Side-chain changes in a minibinder against a Polyangiaceae carrier domain

The target was a carrier domain-containing protein from Polyangiaceae.

Target sequence: MSTATTESTIRKFLVTSFGYRGATEDLGADVHLLDQGILDSTAVLEIVSYLESDLGIQVADEEMVPENFGSIARLTAYVENKKNGAS

Starting minibinder sequence: SIGRYMQLVKFGFAATKFMIERQAPKLSKKELRKFAEKEKKKLQKEIGSVIRMAEAAGFPSEEDREAFFSLVEKESKDFDAFLKRELKNPN

The predicted pose of the binder on its target:
């Protein structure tokens, strides 16, 4: 699966699930999700549930950090790394 | 697992510190204090929710329960120290 497909899938999930109000393009890949009011502890759990159930990614507890989840780009890279086993 | 809930606690405190740090250069000390109080209140509700989820899932042992609440206490103390530094107690 391509990185662009993964990014698009993640963006759609975030917009749909968390009540995004701006145009889809305004939620750029590098935008901090914390600044958008999207990302808190309960949102992280929902994101993890989505990754595990819908994308088949296992999320280790120590991987639940802002570096991995803080933007669409970071989350996309995290998912791609988990799928490919690349570091 | 209990590790997941412990990580969610850490995440909540870290994210809140990040939000306050991002606002600090944009706001007066009075405005920042008000913003930080609002964010602390939201964080307390957030952490309360994580605690309830952990309790509902059940702690595997008393050691795990103690570790979880020790973490919550440590993070809370660290957060209060962070706020003191960011606000530079004007009183």

All structures and binding effects described here were computed, and none were measured.

The first variant carried Ser49Asn, in the binder's second helix, and was predicted to be tolerated. Ser49 had no lasting contact with the target, and the slightly longer asparagine only grazed target Ser41. Nearby, binder Leu8 lost a backbone hydrogen bond to Ser41, while binder Phe11 and Ala14 picked up contacts with target Phe69 and Pro66, respectively. The starting design remained the running best.

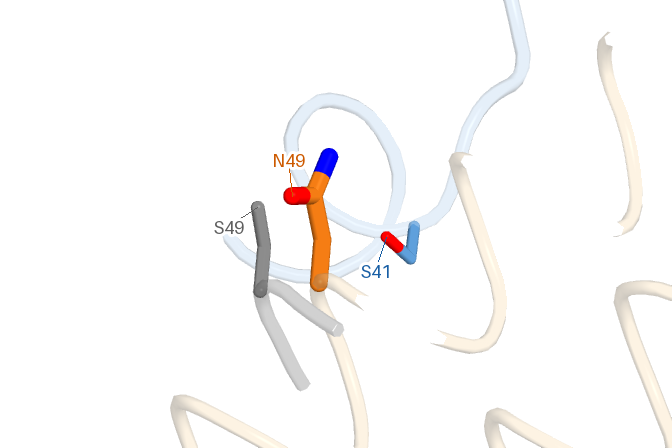
Ser49Asn beside target Ser41, with the old side chain in gray, the new one in orange and target residues in blue. Throughout, dashed lines are the polar contacts of just the one model drawn; the text counts only contacts that most of the models share.

Glu46Lys, also in the second helix, was predicted to weaken binding. Glu46 had lain against target Asp40, despite their like charges, and hydrogen-bonded to Ser41, including its backbone. Lysine might seem a better neighbor for an aspartate, but it cannot accept hydrogen bonds as a carboxylate does. The variant could not be placed reliably on the target, so the importance of those bonds is an inference.

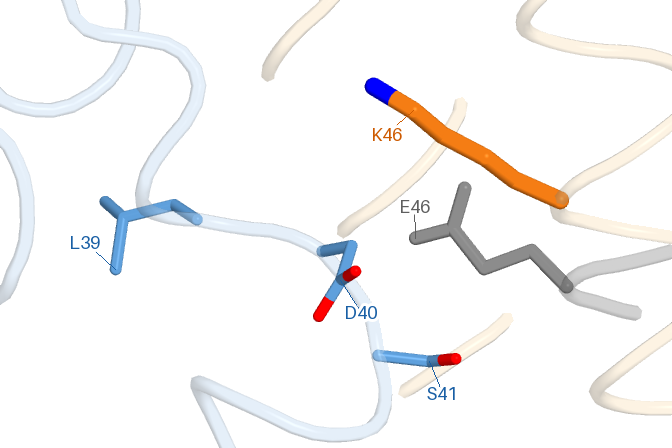
Glu46Lys with target Leu39, Asp40 and Ser41.

Gly3Phe and Gly12Val, made together in the first helix, left predicted affinity essentially unchanged. Phe3 rested against target Asp61, which the glycine had only brushed, and Val12 remained at the fringe of target Ser41. Binder Arg4 and Leu8 lost backbone hydrogen bonds, and Glu46 no longer lay against Asp40. There seemed to be room for both larger residues, but the pair was not kept.

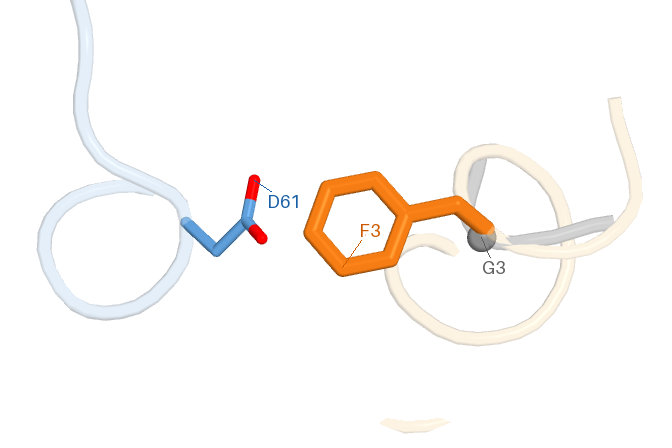
Gly3Phe near target Asp61, with the old binder superimposed on the new pose.

With Phe18Leu and Arg22Thr, farther along the first helix, predicted binding was about the same. Phe18 had covered target His32 and Leu34, and Arg22 had formed a salt bridge with Asp35. Their smaller replacements met Val31 instead, the threonine only faintly. Neither original interaction appeared essential, although added contacts from binder Phe11 and Ala14 may have compensated.

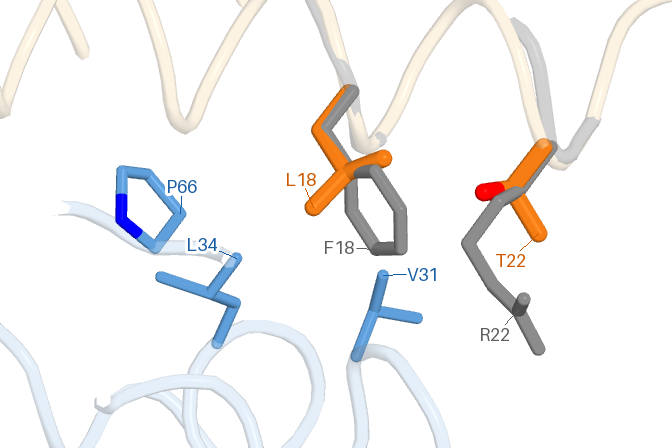
Phe18Leu and Arg22Thr with target Val31, Leu34 and Pro66, the old binder overlaid on the new pose.

The first-helix changes Arg4Leu and Phe11Lys were together predicted to be severely damaging. Arg4 had formed salt bridges with target Glu52 and Asp61, and Phe11 had sat among Leu39, Asp40, Val44, Val65 and Pro66. Leucine cannot form salt bridges, and lysine would bring a charge into a largely nonpolar site. No dependable model of the complex emerged, and this variant could not apportion the loss between the changes.

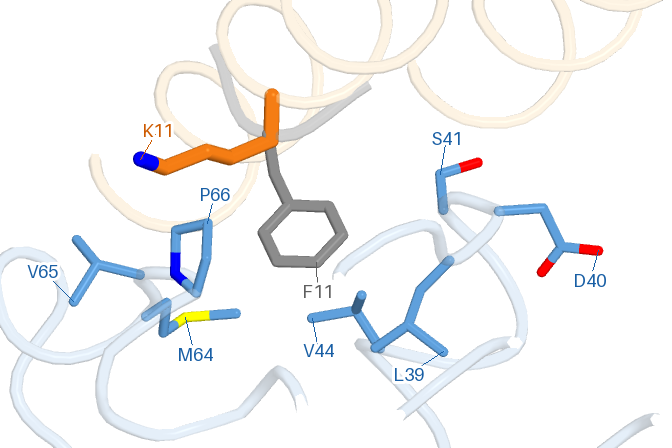
Phe11Lys with target Leu39, Asp40, Ser41, Val44, Met64, Val65 and Pro66.

Met19Leu in the first helix and Ser49Asp in the second were predicted to be tolerated as a pair. Leucine preserved the methionine's nonpolar contact with target Leu34 and also reached Asp35, while Asp49, like the serine, stayed clear of the target. Binder Met53 lost its contact with Leu45, and Arg4 its backbone hydrogen bond to Asp61, without evident net cost.

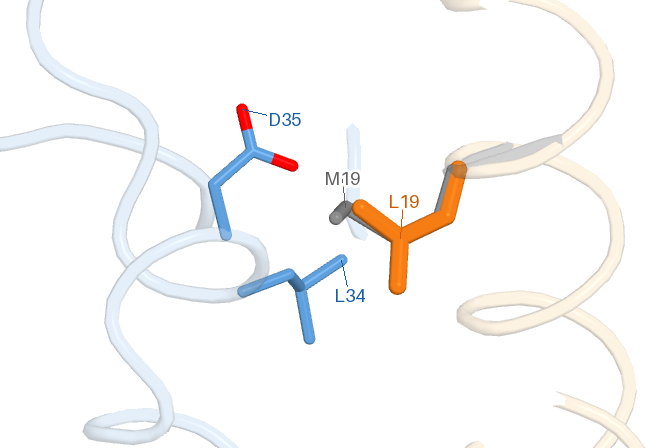
Met19Leu beside target Leu34 and Asp35, with the old binder superimposed on the new pose.

When Gly3Met and Ala15Val were combined in the first helix, predicted affinity decreased. Gly3 had only skimmed target Asp61, whereas the methyl group of Ala15 had rested on Leu34. The new binding geometry was uncertain. Because position 3 had already accommodated phenylalanine, crowding by the branched valine seemed the likelier cause, although it was not tested alone.

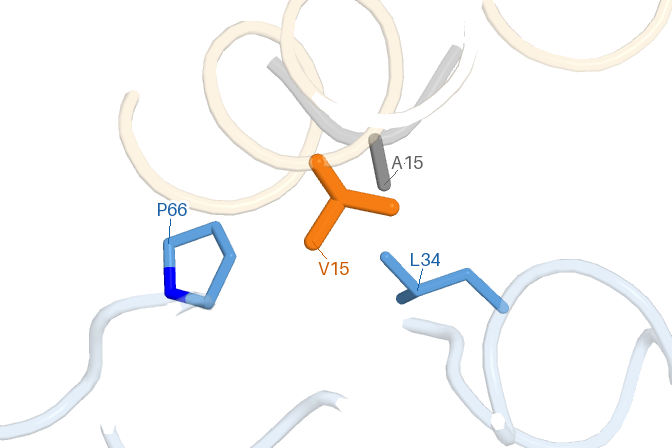
Ala15Val with target Leu34 and Pro66.

Arg4Met, near the start of the first helix, had little effect on predicted binding. Methionine kept the contact with target Leu45 but gave up the salt bridges to Glu52 and Asp61, the hydrogen bonds to Val59 and Asp61, and the contact with Met64. Arginine's polar network was thus dispensable here, perhaps because exposed salt bridges compete with water and a long, flexible chain could still cover Leu45. Arginine was retained.

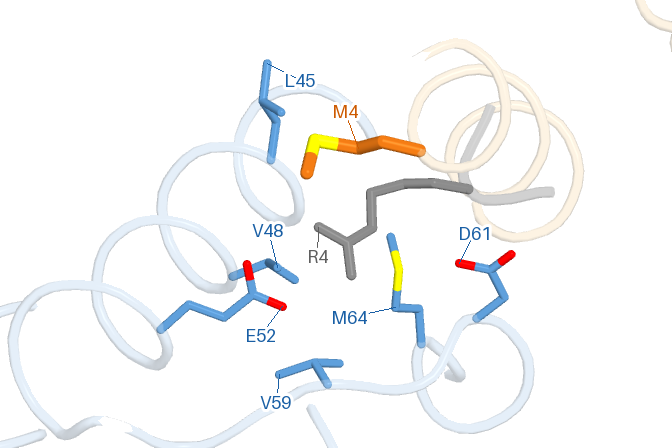
Arg4Met with target Leu45, Val48, Glu52, Val59, Asp61 and Met64.

Leu8Tyr and Glu46Tyr, in the first and second helices, gave weaker predicted binding. Leu8 had nestled against target Ser41, Val44, Leu45 and Met64, where a bulky ring with a hydroxyl group might fit poorly. Tyr46 removed the carboxylate that had engaged Ser41. Either change could have been responsible, and the modelled arrangement was too uncertain to distinguish them.

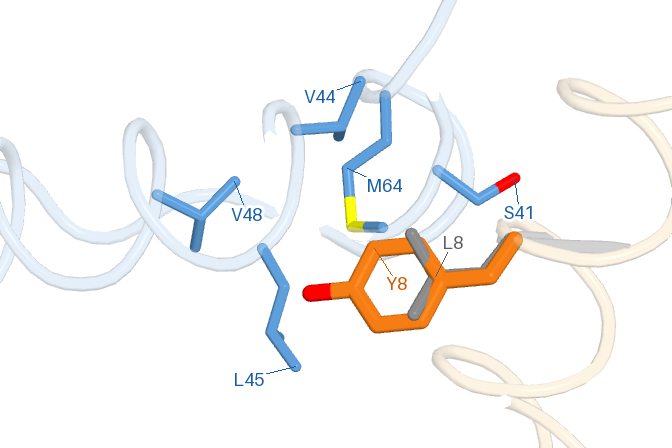
Leu8Tyr with target Ser41, Val44, Leu45, Val48 and Met64, the variant overlaid on the earlier design's pose.

Phe11Ile, in the middle of the first helix, was predicted to be damaging. Its new contacts could not be assigned reliably. Isoleucine is hydrophobic, but it is shorter than phenylalanine and branches close to the backbone. It probably could not span the site from target Leu39 and Val44 to Val65 and Pro66 as the flat ring had.

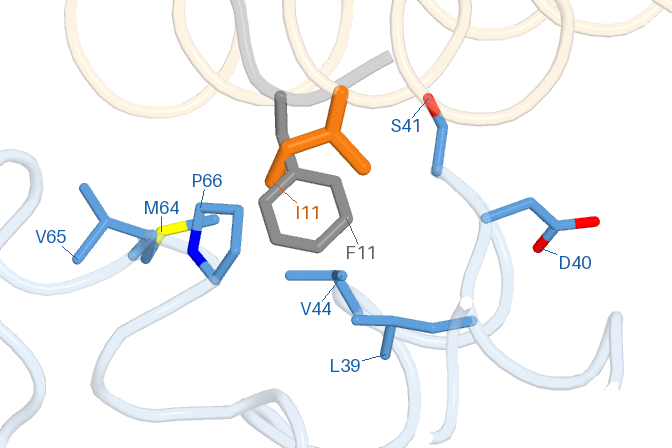
Phe11Ile with target Leu39, Asp40, Ser41, Val44, Met64, Val65 and Pro66.

Phe11Gln, at the same position, lowered predicted affinity sharply. Again the binder found no well-defined placement. Glutamine both removed the ring and offered a polar amide to mostly nonpolar neighbors. Together with the isoleucine and lysine variants, this suggested that the site needed hydrophobic character first, and a suitable size and shape as well.

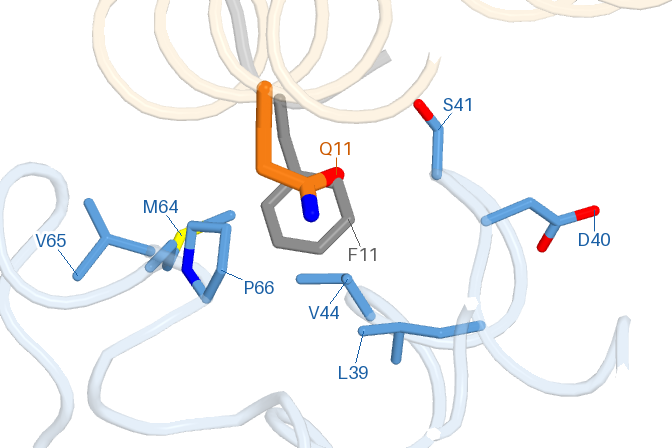
Phe11Gln with target Leu39, Asp40, Ser41, Val44, Met64, Val65 and Pro66.

Glu63Lys, in the binder's third helix, was predicted to be neutral. Neither side chain made a persistent contact with the target, which probably explained why reversing the charge mattered so little. Binder Ala14 gained a contact with target Pro66, as it had in several unrelated variants, so that gain was unlikely to be specific to lysine.

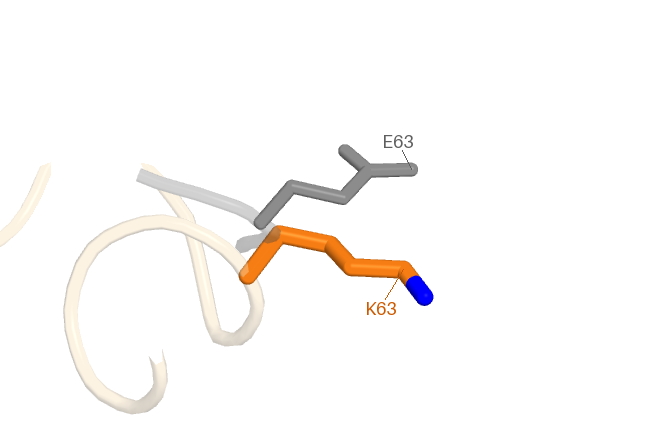
Glu63Lys, with no target residue near enough to be drawn.

Predicted binding was weaker with Ala15Ile, in the first helix. Isoleucine still touched target Leu34, as alanine had, but binder Glu46 lost a hydrogen bond and its packing contact with Ser41. The larger side chain may have nudged the binder out of position. This agreed with the valine-containing variant and suggested little room for branched residues at position 15.

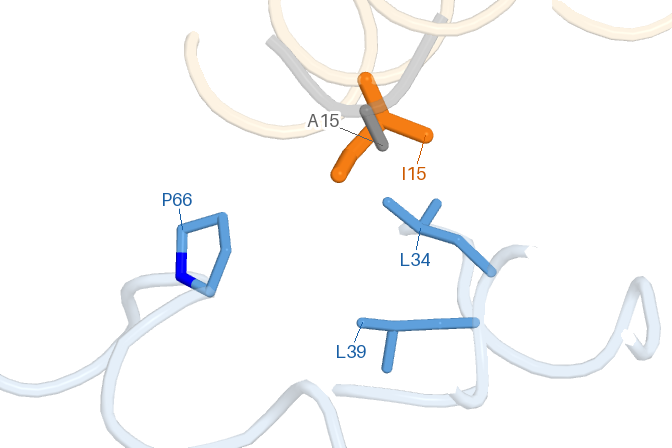
Ala15Ile with target Leu34, Leu39 and Pro66.

Arg4Val and Gln7Tyr, a turn apart in the first helix, were predicted to weaken binding. Gln7 had lain against target Asp61 and Met64 and hydrogen-bonded to the Met64 backbone, which tyrosine would be unlikely to do with the same geometry. Valine lacked the reach of arginine or methionine toward Leu45. With no trustworthy placement of the variant, both explanations stayed open, and the starting design was still the running best.

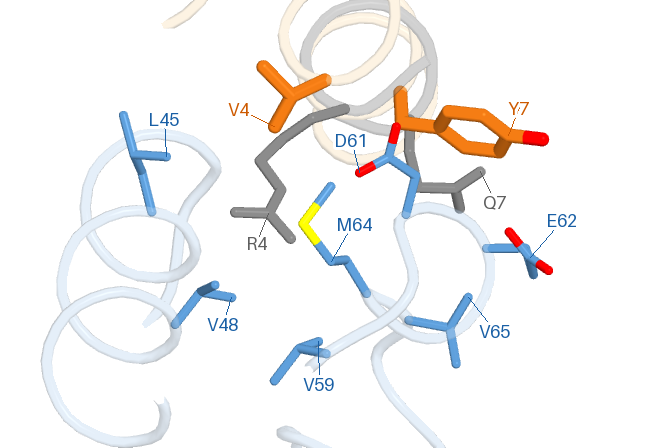
Arg4Val and Gln7Tyr with target Leu45, Val48, Val59, Asp61, Glu62, Met64 and Val65.

Phe18Gln, in the first helix, was predicted to strengthen binding greatly. Whereas phenylalanine had lain on target His32 and Leu34, glutamine settled against Pro66 and hydrogen-bonded to Glu67. Binder Phe11 gained a contact with Phe69 and Ala14 with Pro66, while Ala15 left Leu34 and Leu8 lost its backbone bond to Ser41. The same gains had accompanied Leu18 without net benefit, so the amide's new interactions, which leucine had not made, were the more plausible explanation. This variant became the running best.

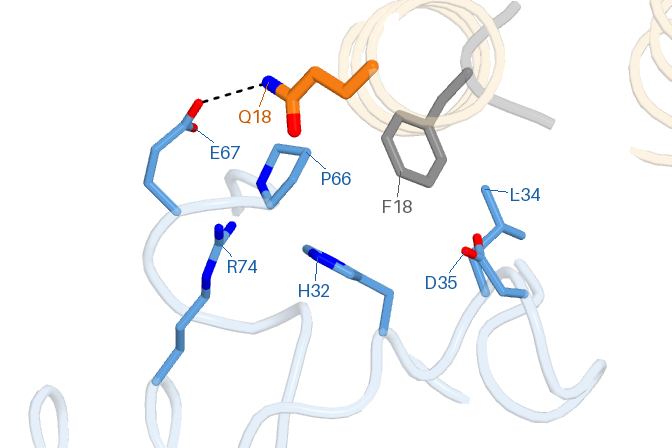
Phe18Gln with target His32, Leu34, Asp35, Pro66, Glu67 and Arg74.

Gly12Phe in the first helix and Ser49Asn in the second were added to that design, and predicted affinity increased. Gly12 had made no stable contact, but the new ring spread across target Leu34, Leu39, Asp40, Ser41 and Val44, apparently filling a space that valine had earlier failed to exploit. Asn49 again only grazed Ser41. Its earlier neutrality pointed to Phe12 as the probable source of the gain, although the changes were not separated in this background. Both were kept.

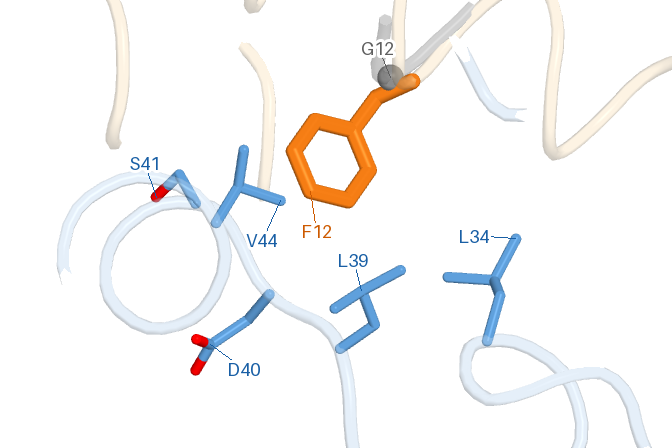
Gly12Phe with target Leu34, Leu39, Asp40, Ser41 and Val44.

The best design overall therefore carried Gly12Phe, Phe18Gln and Ser49Asn. Its predicted binding was much stronger than that of the starting design, and its interface was modelled with confidence.

Final minibinder sequence: SIGRYMQLVKFFFAATKQMIERQAPKLSKKELRKFAEKEKKKLQKEIGNVIRMAEAAGFPSEEDREAFFSLVEKESKDFDAFLKRELKNPN

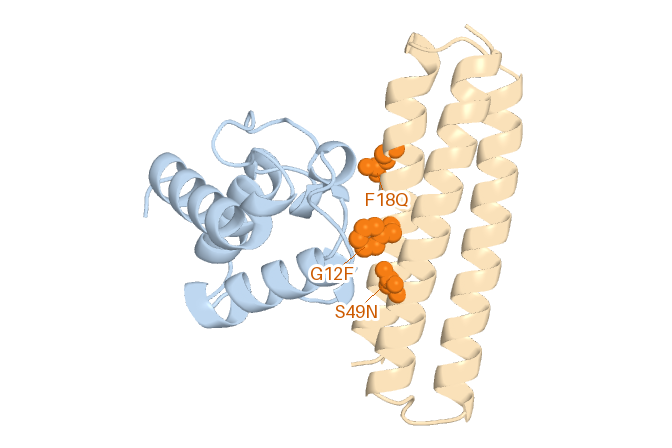
The final complex, with the target in pale blue, the binder in pale orange and the side chains that differ from the start as orange spheres.

The predictions favored a binder whose first helix presented a hydrophobic center with polar partners at its edges. Phe11 covered target Leu39, Val44, Met64, Val65, Pro66 and Phe69, and isoleucine and glutamine were poor substitutes. Beside it, the favored design had an aromatic ring at position 12 reaching Leu34 and Leu39, leucine at position 8 against Val44, Leu45 and Met64, and a small alanine at position 15. The clearest predicted gain came from glutamine at position 18, hydrogen-bonded to target Glu67. Glu46 was worth preserving for its bonds to Ser41, despite the neighboring Asp40. Position 4 accepted long side chains, charged or not, and Gln7 bound the Met64 backbone, although its own contribution was never isolated. Positions 3, 19, 22, 49 and 63 appeared more permissive. The predictions argued against polar or smaller residues at position 11, branched bulk at position 15, and trading the hydrogen bonds of Glu46 for an apparently better charge match.